The target is aminodeoxychorismate/anthranilate synthase component II from Flavobacteriales.

Target sequence: MQQILLIDNFDSFTYNVKHYLTSLGAQVQVVRNNVEILNLSDYDKIVLSPGPGLPADAGRMMSLIREIGGEIPVLGICLGMQAISVHLGGEIFNQENVKHGVQESVSCGDSELFRGLPNEIEVGLYHSWAVKEHSNYSVTARSASGAIMAIENTEQKLYGVQFHPESIMTPNGMEILENFLRLR

Starting nanobody binder, numbered sequentially along its chain: QVQLQESGGGLVQAGGSLRLSCAASGTFSIIIAMGWYRQAPGKEREFVATIFREGITNYADSVKGRFTISRDNAKNTVYLQMNSLKPEDTAVYYCAVQARLPSSKRGSSSYWGQGTQVTVSS

Structure prediction before any mutation:
Amino acid sequence: MQQILLIDNFDSFTYNVKHYLTSLGAQVQVVRNNVEILNLSDYDKIVLSPGPGLPADAGRMMSLIREIGGEIPVLGICLGMQAISVHLGGEIFNQENVKHGVQESVSCGDSELFRGLPNEIEVGLYHSWAVKEHSNYSVTARSASGAIMAIENTEQKLYGVQFHPESIMTPNGMEILENFLRLR
Amino acid sequence: QVQLQESGGGLVQAGGSLRLSCAASGTFSIIIAMGWYRQAPGKEREFVATIFREGITNYADSVKGRFTISRDNAKNTVYLQMNSLKPEDTAVYYCAVQARLPSSKRGSSSYWGQGTQVTVSS
Repeated sequence: MQQILLIDNFDSFTYNVKHYLTSLGAQVQVVRNNVEILNLSDYDKIVLSPGPGLPADAGRMMSLIREIGGEIPVLGICLGMQAISVHLGGEIFNQENVKHGVQESVSCGDSELFRGLPNEIEVGLYHSWAVKEHSNYSVTARSASGAIMAIENTEQKLYGVQFHPESIMTPNGMEILENFLRLR
Repeated sequence: QVQLQESGGGLVQAGGSLRLSCAASGTFSIIIAMGWYRQAPGKEREFVATIFREGITNYADSVKGRFTISRDNAKNTVYLQMNSLKPEDTAVYYCAVQARLPSSKRGSSSYWGQGTQVTVSS
């Protein structure tokens, strides 16, 4: 049974993420982003929740990613993906049109997160910030307009999705979370 | 495979109340989550509320304290009690469910209702 640390960025959807992970057979401990983690070796994987604002303002999340140092897999959701991008030297920017409660089609690239899924999936979006391309991570999914929807750096075991796998608007979301749990 | 039947919409004065319901039928082993979304004319569909099988609930900030989601697991039915309605609550309300099918080894599927109109007059 996998031990998952779920970092809550004060987001109303954090407990939806916990619920899906638990239904997939994981043991999940939810910890707010402002709490110090004393023993990372207690956890098999880490999930970074959605949340308001910018990665730099999300408590200890940025320092936690540095402390993990590529030792265990990390999945960043929405704000969490943006944090991974910034950690890897990338940039985020504010979009002119906020994507709140919108369902869009996304093209999936070559990634273990999308194993067994169709080439295109529907996803729920609730964000106004986006990430730019950067040499330190691969883009693994894009919207039809070309917006970055997933990134990864497999050497550092960092995976990010811009969309919300925990949303009913993302039908394949549970499969994506299951694929994350199966990472080695 | 899963069919959703919404009811309870209508016309109401500002400050009034309505209760929406949505019954799920068809072939499924378990309904993991049920929820409500809404779409006003010229706007994108937005999240309203969700409820999990265990009773855990989430609400959009715009409806917290005014709307209450509940479910009856025996009837596979979700309800949305909408109190203190405002003109800005006017929208088509869509029921959504996430269900696992009996033959599925992994994952789930999402199903949507046809929508029910809620109109709040000032």

Every structure and effect described here comes from a computer prediction, and none is measured.

## Variant 1: I32D and S110N

According to the prediction, I32D with S110N makes the binder worse at holding the target. In the starting design, our first reference, I32 rests against target Y20, while S110 hydrogen-bonds to the backbone of target I168 and nestles against I168 and P171. A charge or extra bulk may fit poorly on these largely nonpolar surfaces, but the variant cannot be placed reliably enough to tell.

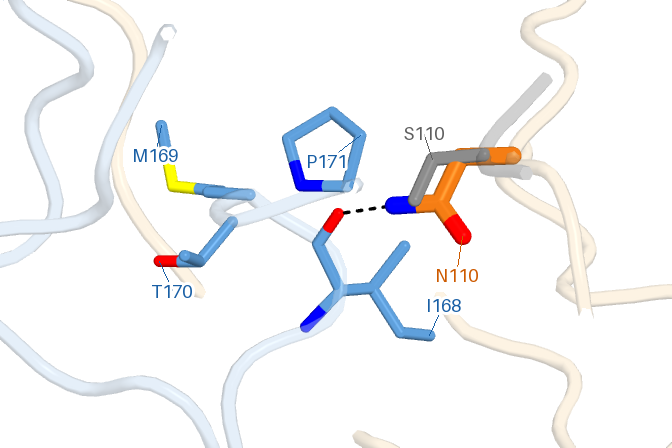
S110N near target I168 and P171, with the old side chain gray, the new one orange and target residues blue. The close-ups each come from a single predicted structure, whose polar contacts are dashed; only those that persist from model to model count as bonds in the text.

## Variant 2: N58S and G107H

The predicted effect of N58S with G107H is favorable for binding. The shorter S58 keeps a hydrogen bond to target N16 and gives up the one to the S12 backbone. In the binder's CDR3 loop, G107 only grazes target E175, whereas histidine lies against it and hydrogen-bonds to both E175 and N172. That added reach may help, though neither replacement is tested alone. Both enter the reference.

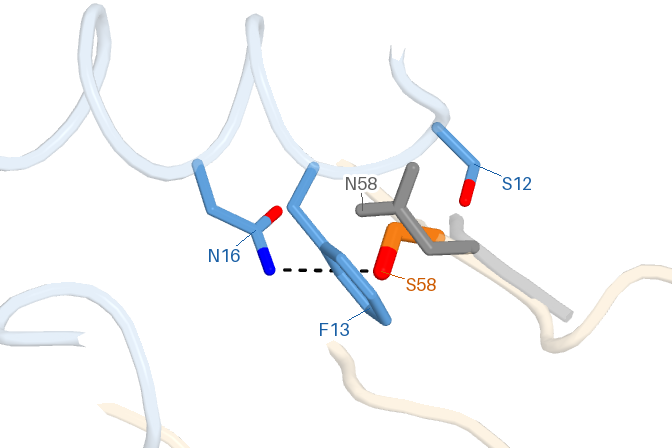
N58S beside target S12, F13 and N16.

## Variant 3: H107Y and S108M

Given H107Y and S108M, predicted binding drops. They replace the histidine bonded to target N172 and E175 and a serine bonded to the backbone of target P171. Larger, greasier side chains may disrupt this polar network, although their own contacts are uncertain. The reference stays.

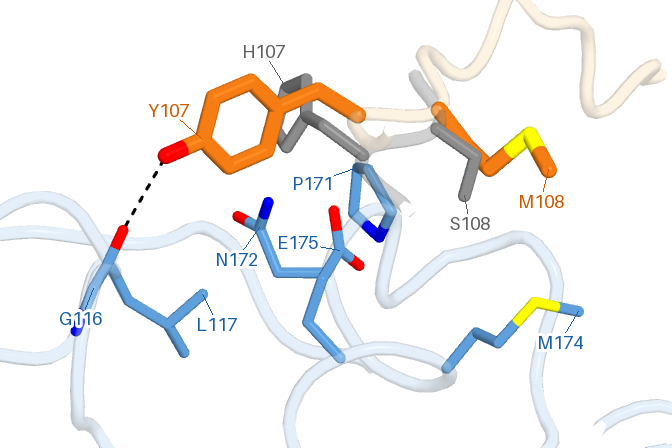
H107Y and S108M near target P171, N172 and E175.

## Variant 4: S58G and S110A

With S58G and S110A, the binder is expected to hold the target less well. The reference serines hydrogen-bond to target N16 and the I168 backbone, respectively, and neither new residue has a hydroxyl. That loss is a plausible cause, but there is no dependable structure to check. Neither replacement is kept.

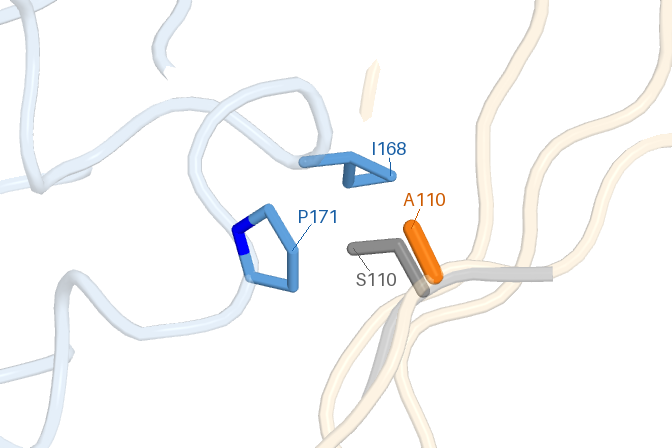
S110A beside target I168 and P171.

## Variant 5: S58M and R106Y

The computed effect of S58M with R106Y is strongly unfavorable for binding. Binder R106 forms a salt bridge with target E178 and hydrogen bonds with N179 and the E175 backbone, despite lying near the positive R182. Tyrosine cannot supply that salt bridge, and methionine lacks the hydroxyl that S58 offers target N16. The new arrangement is unresolved, and the reference stands.

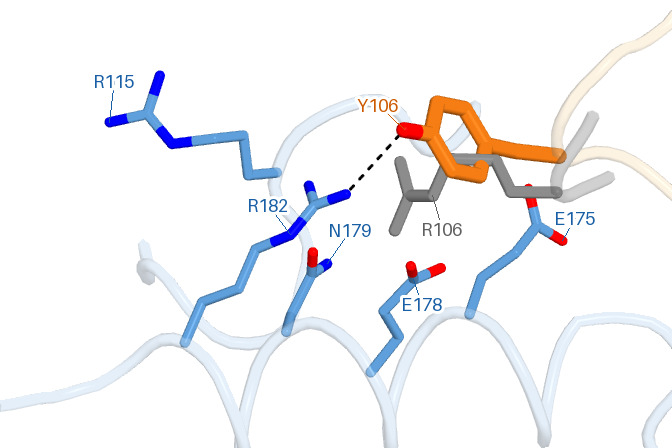
R106Y near target E175, E178, N179 and R182.

## Variant 6: E54N and I56M

Predicted binding rises sharply with E54N and I56M, both in the binder's CDR2 loop. E54 touches and hydrogen-bonds to target H19, while N54 finds no lasting partner. M56 keeps isoleucine's contact with H19 and also reaches target T22, suggesting that a long, flexible side chain suits this helix surface.

Contacts shift elsewhere too: binder I32 meets target M174, and binder Y37 trades contact with target M169 for a hydrogen bond to the I168 backbone. The gain belongs to the pair, which joins the reference.

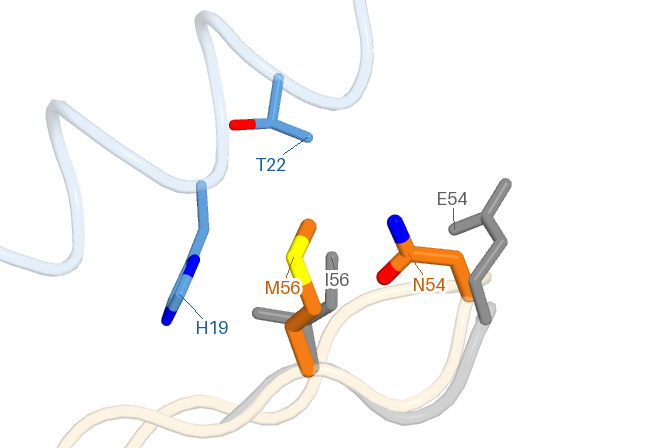
I56M and E54N near target H19 and T22, with the old binder laid onto the new pose.

## Variant 7: F52H and Q98F

According to the prediction, F52H with Q98F leaves the binder far worse at holding the target. F52 lies across target N16, H19 and Y20, while Q98 hydrogen-bonds to Y20 and the P171 backbone. Histidine offers less nonpolar surface, and phenylalanine cannot reproduce glutamine's hydrogen bonds. Either could matter, but no trustworthy placement emerges, and both are dropped.

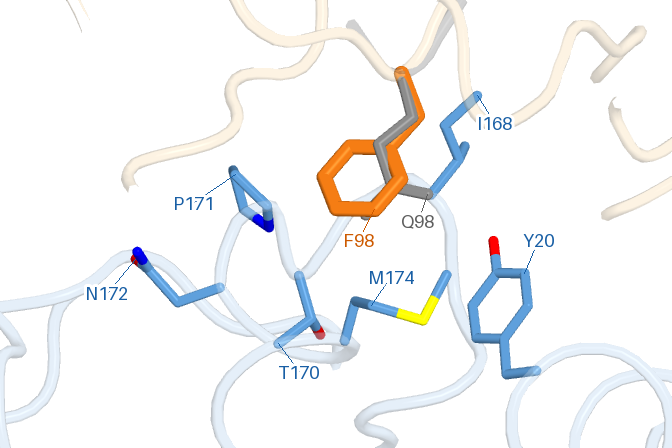
Q98F near target Y20, I168 and P171.

## Variant 8: T50S and V97M

T50S with V97M has a strongly unfavorable effect on modelled binding. Serine keeps threonine's hydrogen bond to target N16, and residue 97 only brushes target I168 in either form. Elsewhere, binder S108 loses a backbone bond to target N172, and binder Q98 gains contact with I168. These small shifts do not explain so large a loss. The reference is unchanged.

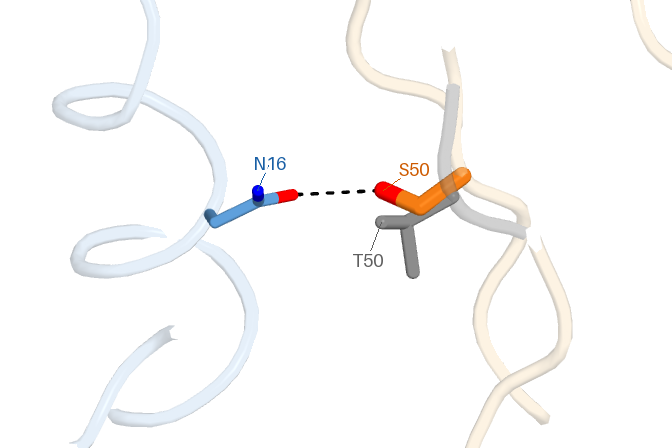
T50S beside target N16.

## Variant 9: G35A and S108G

Given G35A and S108G, predicted binding falls steeply. Residue 35 hardly meets target I168 before or after. S108 hydrogen-bonds to target N172 and E175, whereas glycine merely skims the surface, and binder R100 loses its salt bridge to E175. Glycine may loosen the loop, though A35 could also disturb the binder's own packing. Neither is carried forward.

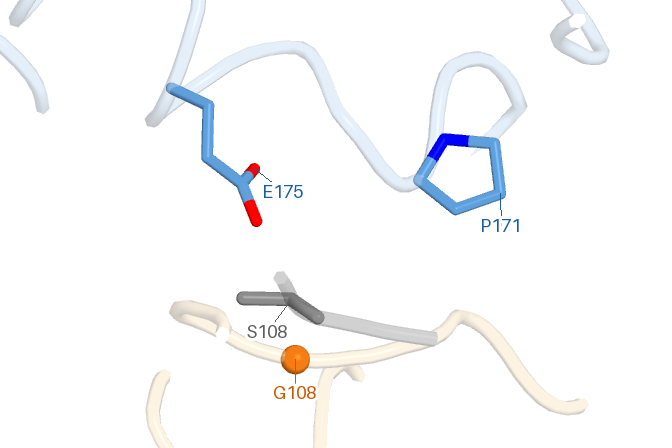
S108G near target P171 and E175.

## Variant 10: F52W and S110G

F52W with S110G is predicted to weaken the binder's hold greatly. Tryptophan may be too large for F52's place against target N16, H19 and Y20, while glycine removes the side chain lying against target I168 and P171. The variant's position is too uncertain to confirm either idea, and the reference remains.

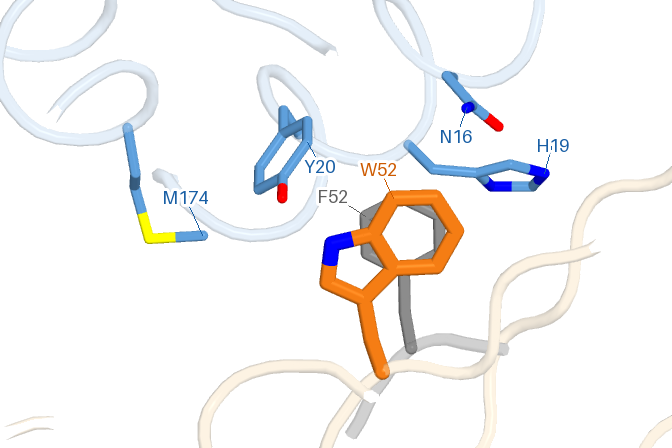
F52W near target N16, H19 and Y20.

## Variant 11: N54E and S58M

The expected effect of N54E with S58M is highly unfavorable for binding. N54, which has no stable target contact, reverts to glutamate, and methionine replaces the serine tucked against target Y15 and bonded to N16. Both variants carrying M58 fare badly and lack a reliable placement, which hints at crowding without isolating it. The pair is discarded.

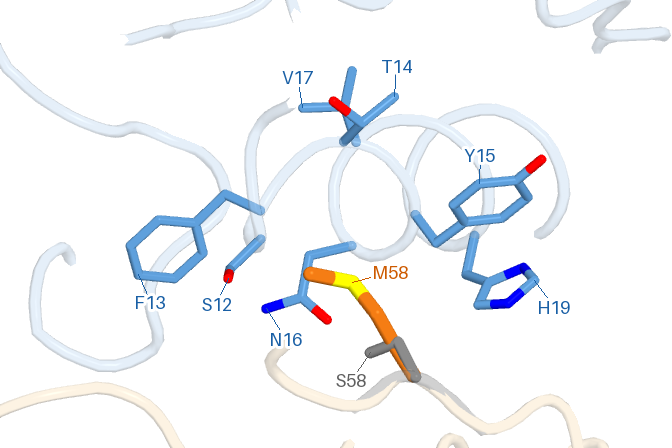
S58M near target Y15 and N16, with the variant laid onto the earlier design's pose.

## Variant 12: S58N and Q98A

Computed binding drops sharply with S58N and Q98A. N58 keeps the bond to target N16 and regains the one to the S12 backbone, but loses contact with Y15. A98 gives up glutamine's bonds to target Y20 and the P171 backbone. Losing that bridge is a likely cost, though N58 may contribute. The reference keeps S58 and Q98.

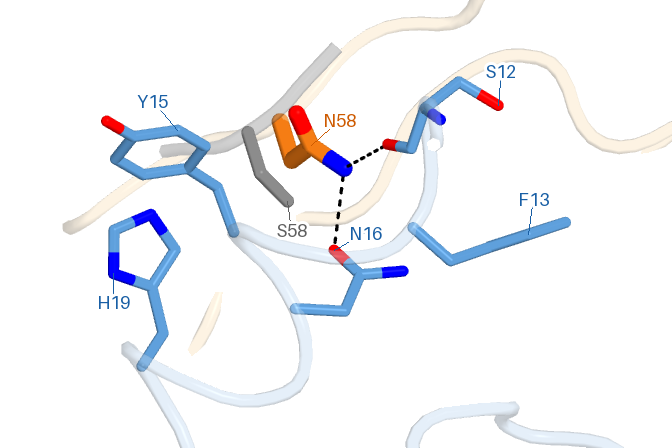
S58N beside target S12, Y15 and N16.

## Variant 13: N54Q and S108A

According to the prediction, N54Q with S108A makes the binder better at holding the target. Glutamine is one carbon longer than the unpartnered asparagine and reaches a hydrogen bond with target S23. A108 keeps a backbone bond to target E175 but loses serine's other bonds to E175 and N172. Binder H107 gains a hydrogen bond to E175 as binder R100 loses its salt bridge there. The new contacts apparently outweigh the lost ones, and this variant becomes the reference.

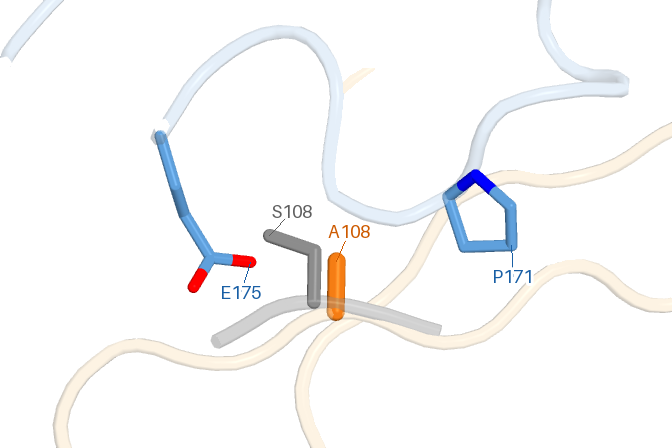
S108A near target P171 and E175.

## Variant 14: R106H and H107K

The modelled effect of R106H with H107K is very unfavorable for binding. The shorter H106 scarcely reaches target E175, losing arginine's salt bridge to E178 and its hydrogen bonds to R115, E175 and N179. K107 retains the bond to the target's G116 backbone but loses the contacts with P118 and E175. Moving the positive charge along by one position seems a poor substitute, and the reference stays.

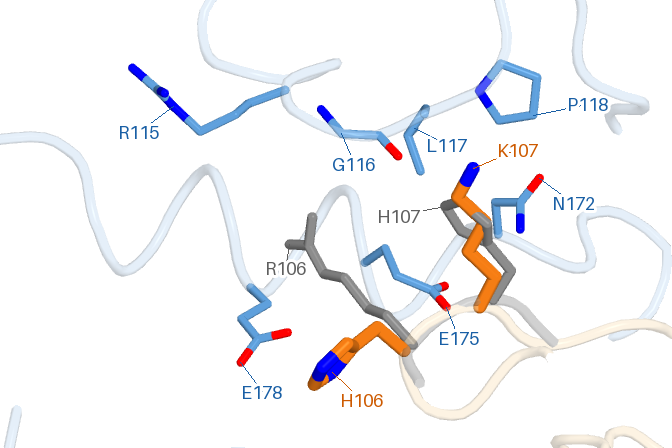
H107K and R106H near target G116, P118, E175 and E178.

## Variant 15: A33I and S110Q

Given A33I and S110Q, expected binding falls a long way. A33 lightly touches target Y20 and I168, and S110 fits against I168 and P171 while bonding to the I168 backbone. Both replacements add bulk around I168, so crowding is plausible, though the new contacts cannot be established. Neither is retained.

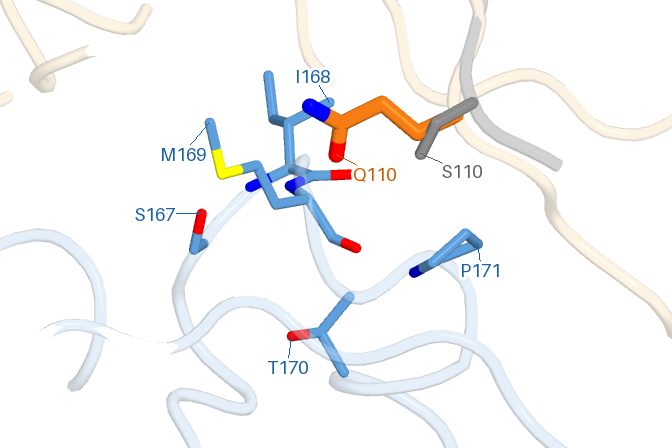
S110Q near target I168 and P171, with the variant laid onto the earlier design's pose.

## Variant 16: S58A and A96V

S58A with A96V is predicted to loosen the binder's hold. A58 still touches target Y15 and N16 but lacks serine's hydrogen bond. V96 contacts target I168 as alanine does, yet binder Y37 loses its bond and packing there and meets target M169 instead. The missing hydroxyl or the larger valine could be responsible, and both are left behind.

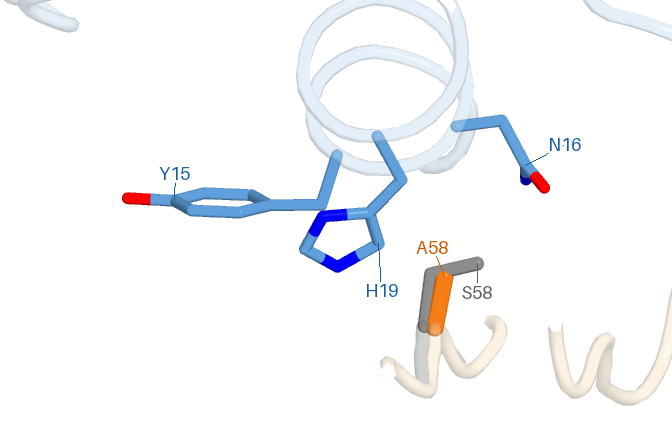
S58A beside target Y15, N16 and H19.

## What this target wants

The best design is variant 13, with far better predicted binding than the start and a confidently modelled interface. It carries E54Q, I56M, N58S, G107H and S108A.

Final sequence: QVQLQESGGGLVQAGGSLRLSCAASGTFSIIIAMGWYRQAPGKEREFVATIFRQGMTSYADSVKGRFTISRDNAKNTVYLQMNSLKPEDTAVYYCAVQARLPSSKRHASSYWGQGTQVTVSS

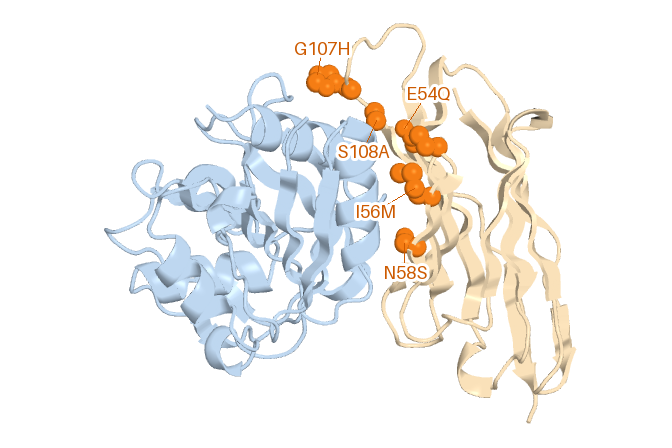
The final complex, with the target pale blue, the binder pale orange and side chains that differ from the start as orange spheres.

Because the replacements come in pairs, preferences at single positions are inferences. Along the target helix from Y15 to S23, the predictions favor a binder with aromatic F52, flexible nonpolar M56, a long neutral amide at 54 to reach S23, and a small hydroxyl at 58 to bond with N16. Binder Q98 links this helix to the target loop at P171.

Around that loop's I168 and M169, they favor small residues, binder A96 and S110, alongside the framework aromatics Y37 and W112. At the target's acidic E175 and E178, they favor arginine at 106, histidine at 107 and a small residue at 108 that preserves a backbone hydrogen bond.

The predictions argue against replacing binder F52, Q98, R106 or S110, and against methionine or glycine at 58 or 108: every variant that does so fares worse than its reference.